# A helical minibinder against a bacterial endonuclease

The starting design is a 91-residue minibinder that rests its first and third helices, along with nearby loops, against a bacterial endonuclease.

Starting design: SNEEDDEAIDRVQSLLDMPDPNEAAIAAAVDAMTLNAAQQLESTLAAKLADVEAGFGGEDEDPEQRRRSRRLLRRILRRTRRVIRRLRRAQ

Target: MAKANKWFVYIIETQNGKLYTGITTDVERRFEEHKNDPKGAKFTKANPPKKIRFTEEHPDRSSASKREAQIKKLTRPQKLTLIKKS

Modelled complex:
Amino acid sequence: MAKANKWFVYIIETQNGKLYTGITTDVERRFEEHKNDPKGAKFTKANPPKKIRFTEEHPDRSSASKREAQIKKLTRPQKLTLIKKS
Amino acid sequence: SNEEDDEAIDRVQSLLDMPDPNEAAIAAAVDAMTLNAAQQLESTLAAKLADVEAGFGGEDEDPEQRRRSRRLLRRILRRTRRVIRRLRRAQ
Repeated sequence: MAKANKWFVYIIETQNGKLYTGITTDVERRFEEHKNDPKGAKFTKANPPKKIRFTEEHPDRSSASKREAQIKKLTRPQKLTLIKKS
Repeated sequence: SNEEDDEAIDRVQSLLDMPDPNEAAIAAAVDAMTLNAAQQLESTLAAKLADVEAGFGGEDEDPEQRRRSRRLLRRILRRTRRVIRRLRRAQ
């Protein structure tokens, strides 16, 4: 009947190479929101989003949220290793 | 439906992630949630706040931005809990 949305864990790389982790039901839409934010001045023009580096599908929000928390605790080299294996 | 609830939660998370979040828009979105969506949002916000208070989130974060994020999360979490109480009474 009503289907539960799939959730995705993602990592976005900025132009400065900074890695942001999050979850969403629609990775492409979330990336466009980060790119097109008219008030993005807080990150300065030097840190706009560049590329989606990682996605991972999950059957529900709870599973994605747990994975998000795990990934946020990783060091940068560990995140890069995760991205490379994907 | 679960799909509509997920979309509502995702929309609030999107608004929260903006560099200069619009608190009024977030509050309006929270006020419009079903009980199920609000309960799930509460869990998400509590976890996010706990991470921020523990200092997780990466070495690159601006301390001032972290303080603003913590304050906003606390305010939205309080509002979400108020919405949950209101909706439970209407059940």

In binder helix 1, Asp6, Asp10, Ser14 and Asp17 line a target surface that includes Trp7, Thr25, Arg30 and Glu33. Helix 3 meets target Arg61 and Glu68, while the loops reach target Lys18, Lys39, Phe43 and Lys73. All structures and binding effects described here are computed predictions, not laboratory measurements.

## Step 1: p.Ala47Ile and p.Gly58Gln

Q: What do p.Ala47Ile in helix 3 and p.Gly58Gln in a loop do to the starting design?

A: Together they are predicted to strengthen binding, and this variant becomes the running best. Neither original residue has a lasting target contact. Gln58 lies against target Tyr20 and hydrogen-bonds to the Thr21 backbone, while Ile47 grazes target Ser65 and Ala69. Added reach probably helps, though neither replacement can be credited alone.

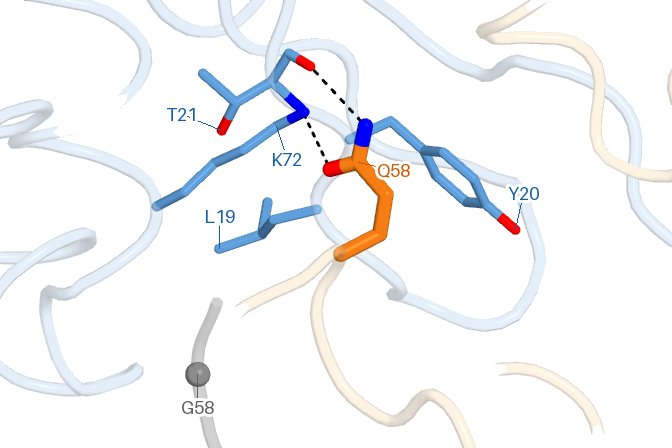
The p.Gly58Gln site, with the old binder overlaid on the new pose, shows the old residue in gray, the new in orange and target residues including Tyr20 and Thr21 in blue. These views use one predicted model apiece and draw its polar contacts as dashes; the text follows the consensus of the predictions, so the two can differ.

## Step 2: p.Gln13Ile and p.Asp20Ile

Q: How do p.Gln13Ile in helix 1 and p.Asp20Ile in the following loop fare?

A: The pair is predicted to improve binding greatly and is carried forward. Gln13 touches target Ile23, whereas Ile13 also reaches Trp7. Ile20 meets target Phe43, where Asp20 has no steady partner. Burying these nonpolar surfaces plausibly explains the joint gain.

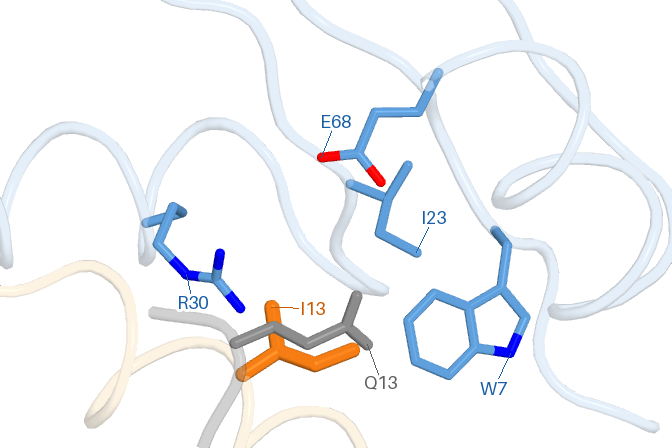
Replacement p.Gln13Ile is shown beside target Trp7 and Ile23.

## Step 3: p.Asp51Ala and p.Gln58Asn

Q: What follows from p.Asp51Ala in helix 3 with the loop replacement p.Gln58Asn?

A: Predicted binding is about the same, so the running best stands. Ala51 gives up the aspartate's contact with target Ala69 and its salt bridge to Lys73, suggesting that the bridge is dispensable. Asn58, a shorter amide, preserves the interactions with target Tyr20 and Thr21.

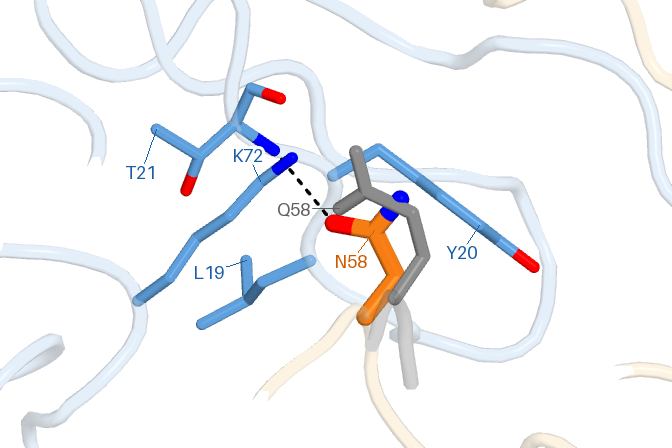
Replacement p.Gln58Asn appears with target Tyr20 and Thr21.

## Step 4: p.Lys48His

Q: What is the effect of p.Lys48His in helix 3?

A: It is computed to be strongly unfavorable and is dropped. Lys48 forms a salt bridge with target Glu68, despite the nearby positive charge of target Lys72. Histidine is shorter and mostly neutral, so it probably cannot sustain that pairing. The variant cannot be placed reliably on the target, leaving its contacts unknown.

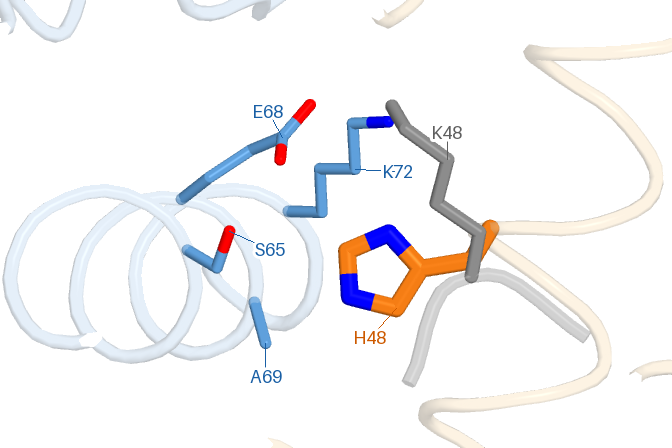
Replacement p.Lys48His is drawn near target Glu68 and Lys72.

## Step 5: p.Asp10Leu

Q: How does the design respond to p.Asp10Leu in helix 1?

A: It becomes a far poorer predicted binder, so Asp10 stays. The aspartate sits against target Trp7, hydrogen-bonds to Thr24 and Thr25, and forms salt bridges with Arg29 and Arg30. Leucine's side chain offers neither charge nor hydrogen bonding. Losing this network is the likely cause, although the variant's pose is too uncertain to inspect.

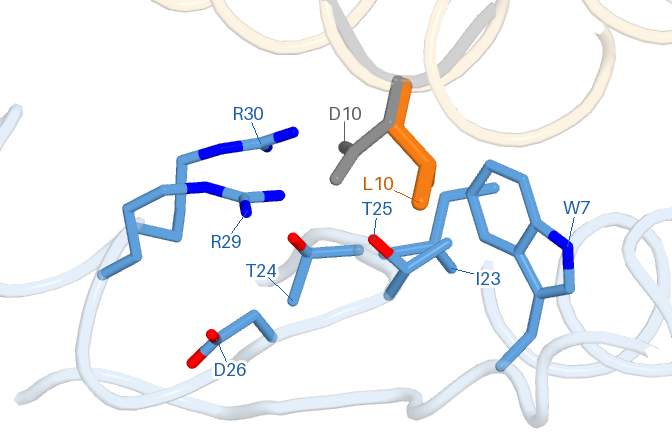
The p.Asp10Leu variant is overlaid on the earlier pose near target Thr24, Thr25, Arg29 and Arg30.

## Step 6: p.Asp51Thr

Q: What does p.Asp51Thr do in helix 3?

A: It is predicted to strengthen binding and joins the running best. Thr51 leans against target Lys72, replacing the aspartate's contacts with target Ala69 and Lys73. A compact, neutral residue may suit the hydrocarbon stem of that lysine. Elsewhere, binder Met18 and Pro19 gain contacts with target Glu33 and Phe43, respectively, which could contribute.

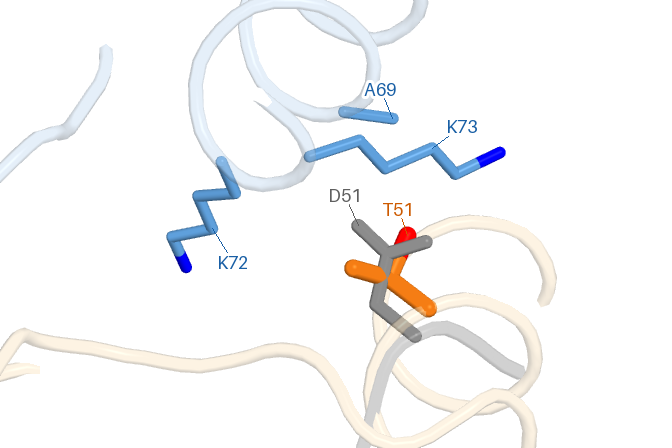
Replacement p.Asp51Thr is shown with target Ala69, Lys72 and Lys73.

## Step 7: p.Asp6Lys and p.Phe56Ala

Q: What happens with p.Asp6Lys in helix 1 and p.Phe56Ala in a loop?

A: They are predicted to impair binding severely, and neither is kept. Asp6 hydrogen-bonds to target Asn5 and Trp7, but Lys6 finds no stable partner. Phe56 rests on target Lys73, whereas Ala56 contacts Glu68. Either the charge reversal or the missing ring could be responsible, or both.

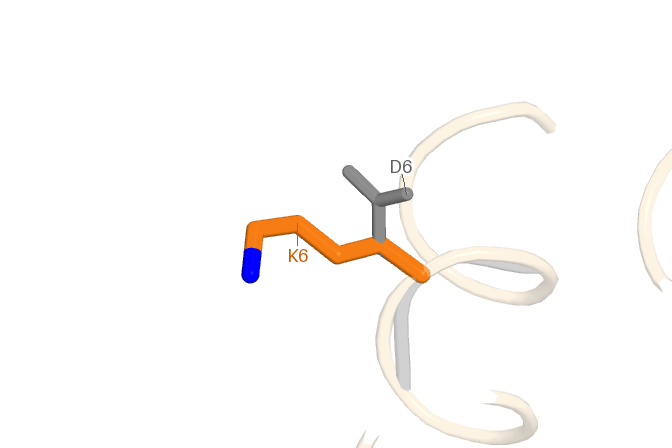
The p.Asp6Lys site is shown with the old binder overlaid on the new pose and no target residue near enough to draw.

## Step 8: p.Ile47Leu

Q: How does p.Ile47Leu in helix 3 compare?

A: It is computed to be roughly neutral, and Ile47 remains. Leucine extends the contact from target Ser65 to Lys66 and Ala69 as well. Touching more residues brings no evident advantage here.

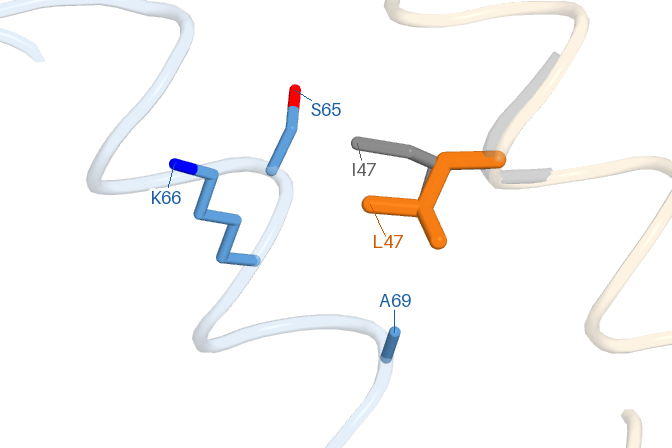
Replacement p.Ile47Leu appears beside target Ser65, Lys66 and Ala69.

## Step 9: p.Thr51Trp

Q: What comes of p.Thr51Trp in helix 3?

A: Binding is predicted to weaken sharply, so Thr51 is retained. Tryptophan contacts target Ala69 and Lys73 instead of Lys72. Across the interface, binder Asp10 loses its salt bridge and backbone hydrogen bond to target Arg30, and binder Ser14 its bond to target Glu33. The bulky ring may shift how the whole binder sits.

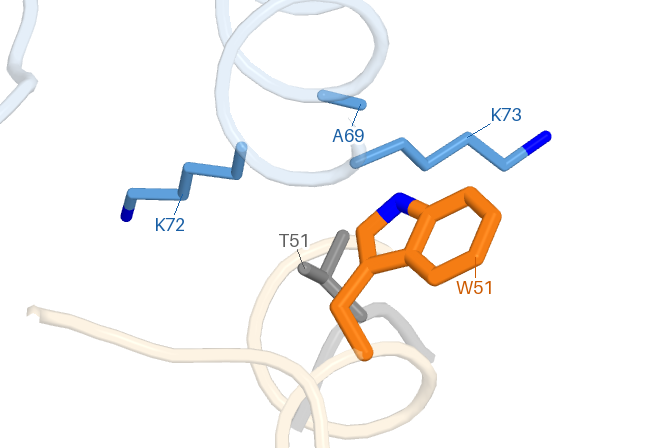
Replacement p.Thr51Trp is drawn with target Ala69, Lys72 and Lys73.

## Step 10: p.Ile20Leu and p.Asp60Gly

Q: How do the loop replacements p.Ile20Leu and p.Asp60Gly fare?

A: Predicted binding hardly changes, and neither is adopted. In the running best, Ile20 only brushes target Lys39 and Phe43, and Leu20 is similarly loose near Lys39 and Thr44. Gly60 loses the salt bridge to target Lys18, perhaps offset by one gained between binder Glu59 and target Lys79.

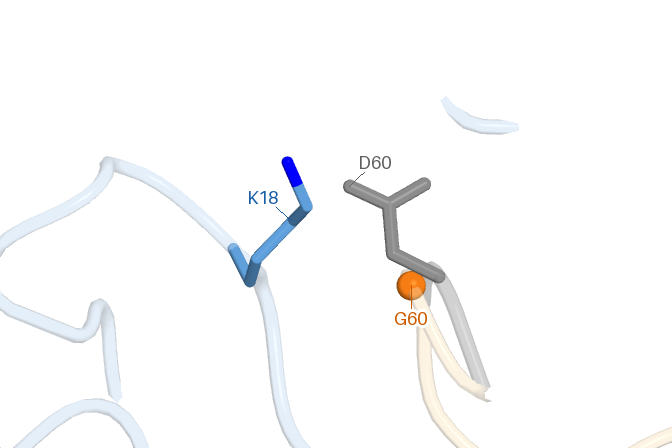
Replacement p.Asp60Gly is shown near target Lys18.

## Step 11: p.Glu59Asp

Q: What does the loop replacement p.Glu59Asp do?

A: It gives a comparable predicted binder, so Glu59 stays. The shorter acid still touches target Leu19 and pairs with Arg76. It loses a hydrogen bond to the Leu19 backbone but gains a salt bridge with target Lys79, apparently an even trade.

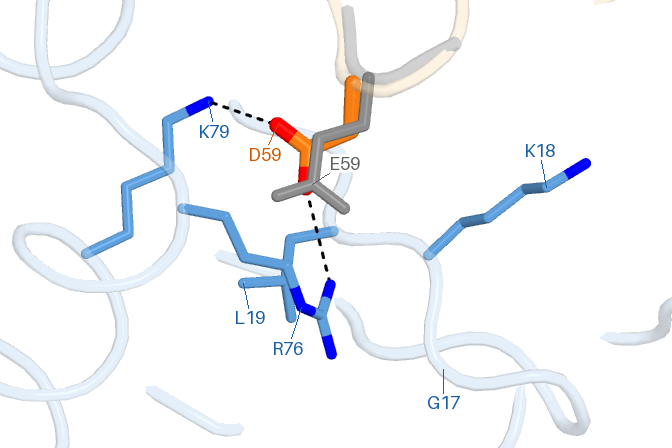
Replacement p.Glu59Asp appears with target Leu19, Arg76 and Lys79.

## Step 12: p.Asp6Ile and p.Asp60Trp

Q: What follows from p.Asp6Ile in helix 1 and p.Asp60Trp in a loop?

A: The pair leaves predicted binding about level and is not kept. Ile6 stays against target Asn5 and Trp7 without the aspartate's hydrogen bonds, hinting that packing may suffice there. Trp60 leaves target Lys18 for Tyr20, while binder Gln58 loses its own contact with that tyrosine.

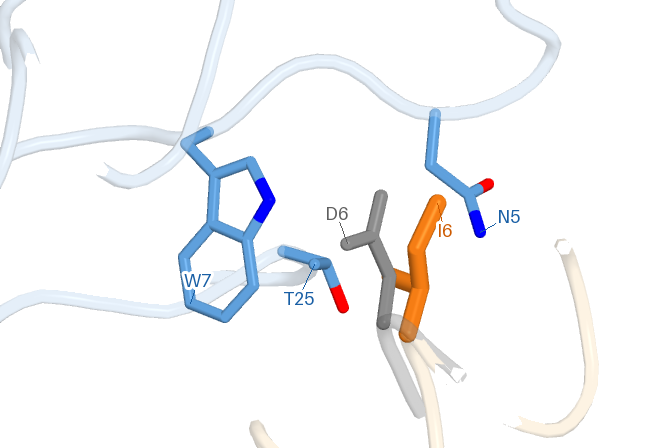
Replacement p.Asp6Ile is drawn beside target Asn5, Trp7 and Thr25.

## Step 13: p.Asp17Phe and p.Phe56Tyr

Q: What is the effect of p.Asp17Phe in helix 1 with p.Phe56Tyr in a loop?

A: The combination is computed to be unfavorable and is set aside. Phe17 forfeits the salt bridge to target Arg30 and only skims Tyr20 and His34. Tyr56 keeps the contact with target Lys73. The lost bridge is a plausible cause, but this step alone cannot separate the replacements.

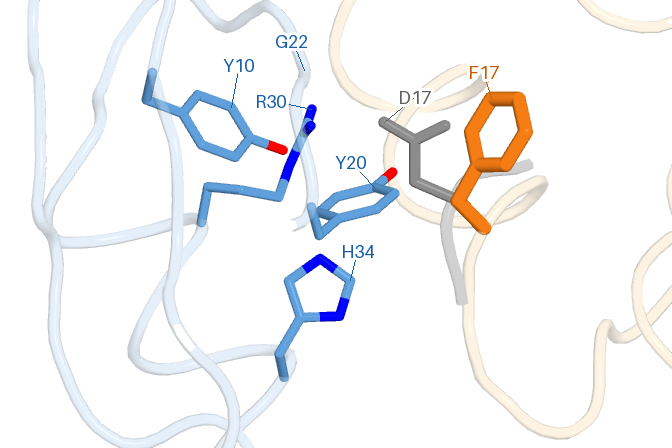
Replacement p.Asp17Phe is shown with target Tyr20, Arg30 and His34.

## Step 14: p.Ser14Lys and p.Met18His

Q: How do p.Ser14Lys in helix 1 and p.Met18His in the adjoining loop compare?

A: They make little difference to predicted binding, and the running best stands. Lys14 turns a hydrogen bond with target Glu33 into a salt bridge. Met18 lies along target Glu33, His34 and Asp37, whereas His18 hydrogen-bonds to Asp37 and touches Lys39. Polar gains may balance lost packing.

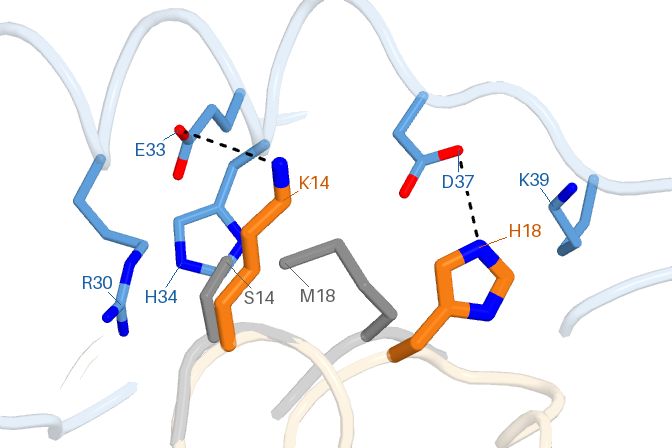
Replacements p.Ser14Lys and p.Met18His appear near target Glu33, His34, Asp37 and Lys39.

## Step 15: p.Asp60Glu

Q: What happens with the loop replacement p.Asp60Glu?

A: No clear change in binding is predicted, so Asp60 remains. The longer acid still touches target Lys18 but exchanges that salt bridge for packing and a hydrogen bond with target Tyr20. Position 60 appears permissive.

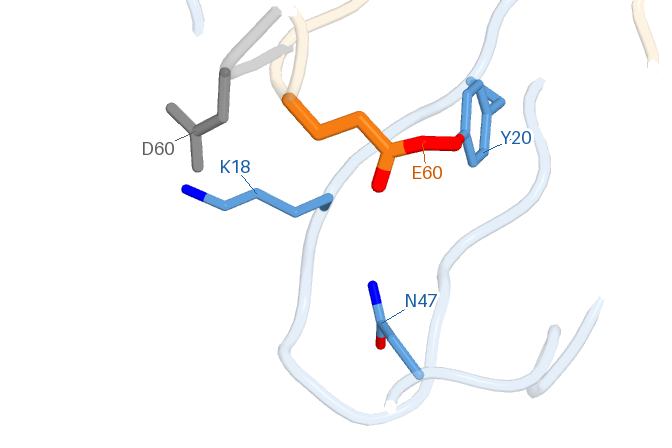
Replacement p.Asp60Glu is drawn with target Lys18 and Tyr20.

## Step 16: p.Phe56Tyr

Q: What does the loop replacement p.Phe56Tyr do by itself?

A: It is computed to be about neutral and is not adopted. Either ring rests against target Lys73, and the hydroxyl adds no contact. This points to p.Asp17Phe as the likelier source of the loss in step 13.

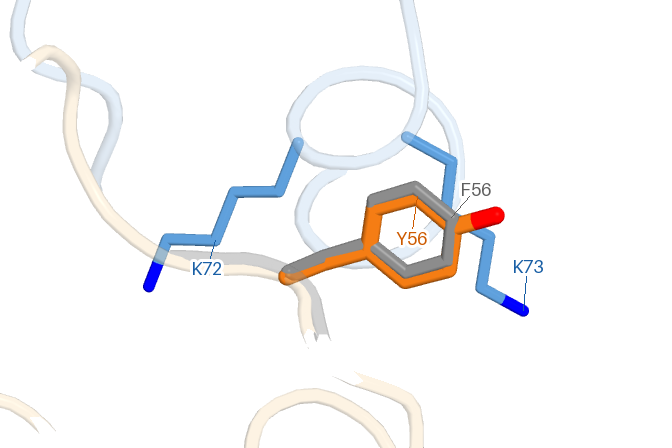
Replacement p.Phe56Tyr is shown beside target Lys72 and Lys73.

## Step 17: p.Pro19Trp and p.Gln40Glu

Q: What comes of p.Pro19Trp in a loop and p.Gln40Glu in helix 3?

A: Predicted binding stays similar, and neither is carried forward. Trp19 keeps proline's contact with target Phe43, reaches Lys39 and bonds through its backbone to Asp37. Glu40 makes a salt bridge with target Arg61 where glutamine's side chain hydrogen-bonds. Binder Met18 separates from target Glu33 and His34, possibly cancelling any gain.

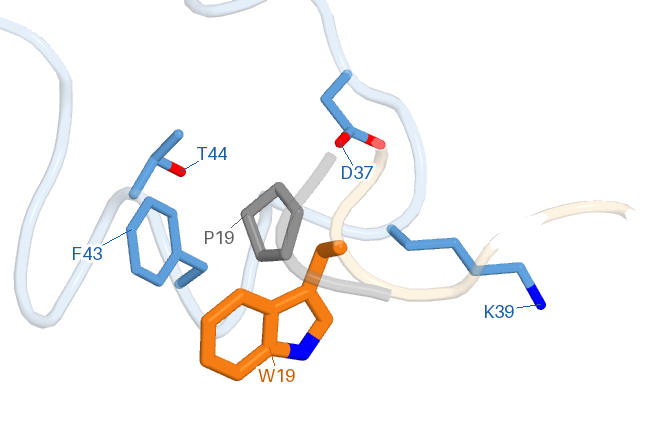
Replacement p.Pro19Trp appears with target Asp37, Lys39 and Phe43.

## Step 18: p.Ser14Gln and p.Gln40Asp

Q: How do p.Ser14Gln in helix 1 and p.Gln40Asp in helix 3 fare?

A: The variant is an equivalent predicted binder, leaving the running best in place. Gln14 touches target Arg30 and Glu33 without serine's hydrogen bond to the latter. Asp40 keeps the backbone bond to target Arg61 and forms a salt bridge with it, again without evident net benefit.

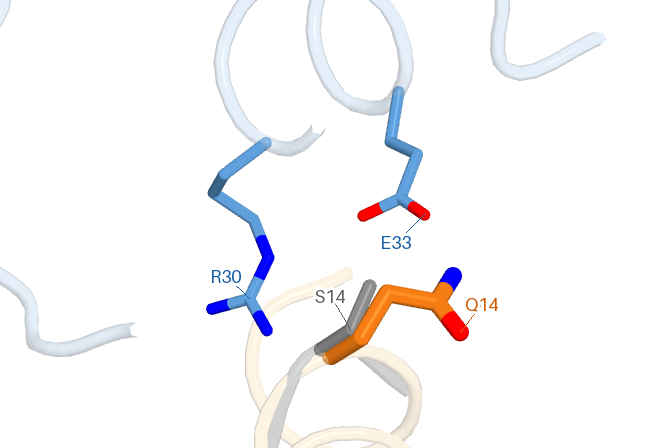
Replacement p.Ser14Gln is drawn near target Arg30 and Glu33.

## What this target wants from a binder

The best design overall carries p.Gln13Ile, p.Asp20Ile, p.Ala47Ile, p.Asp51Thr and p.Gly58Gln. It is a far better predicted binder than the start, with a confidently modelled interface.

Final design: SNEEDDEAIDRVISLLDMPIPNEAAIAAAVDAMTLNAAQQLESTLAIKLATVEAGFGQEDEDPEQRRRSRRLLRRILRRTRRVIRRLRRAQ

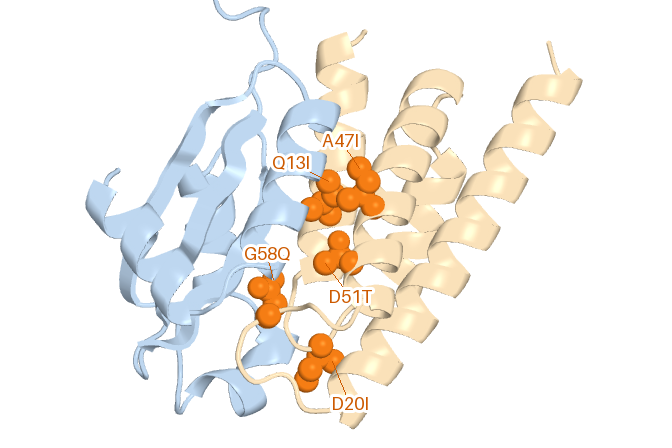
The final complex shows the target in pale blue, the binder in pale orange and side chains that differ from the start as orange spheres.

The predictions favor charged anchors: binder Asp10 among target Thr24, Thr25, Arg29 and Arg30, binder Lys48 opposite target Glu68, and probably binder Asp17 beside target Arg30. Around these, they favor nonpolar residues at binder positions 13 and 20, near target Trp7, Ile23 and Phe43, and an aliphatic residue at 47 together with an amide at 58. Both of those gains belong to pairs. Position 51 does best with compact threonine, and either phenylalanine or tyrosine serves at 56.

Binder positions 14, 18, 19, 40, 59 and 60 tolerate the alternatives tried, though new salt bridges there bring no clear predicted gain. The predictions argue against leucine at 10, histidine at 48, tryptophan at 51, lysine at 6 combined with alanine at 56, and probably phenylalanine at 17.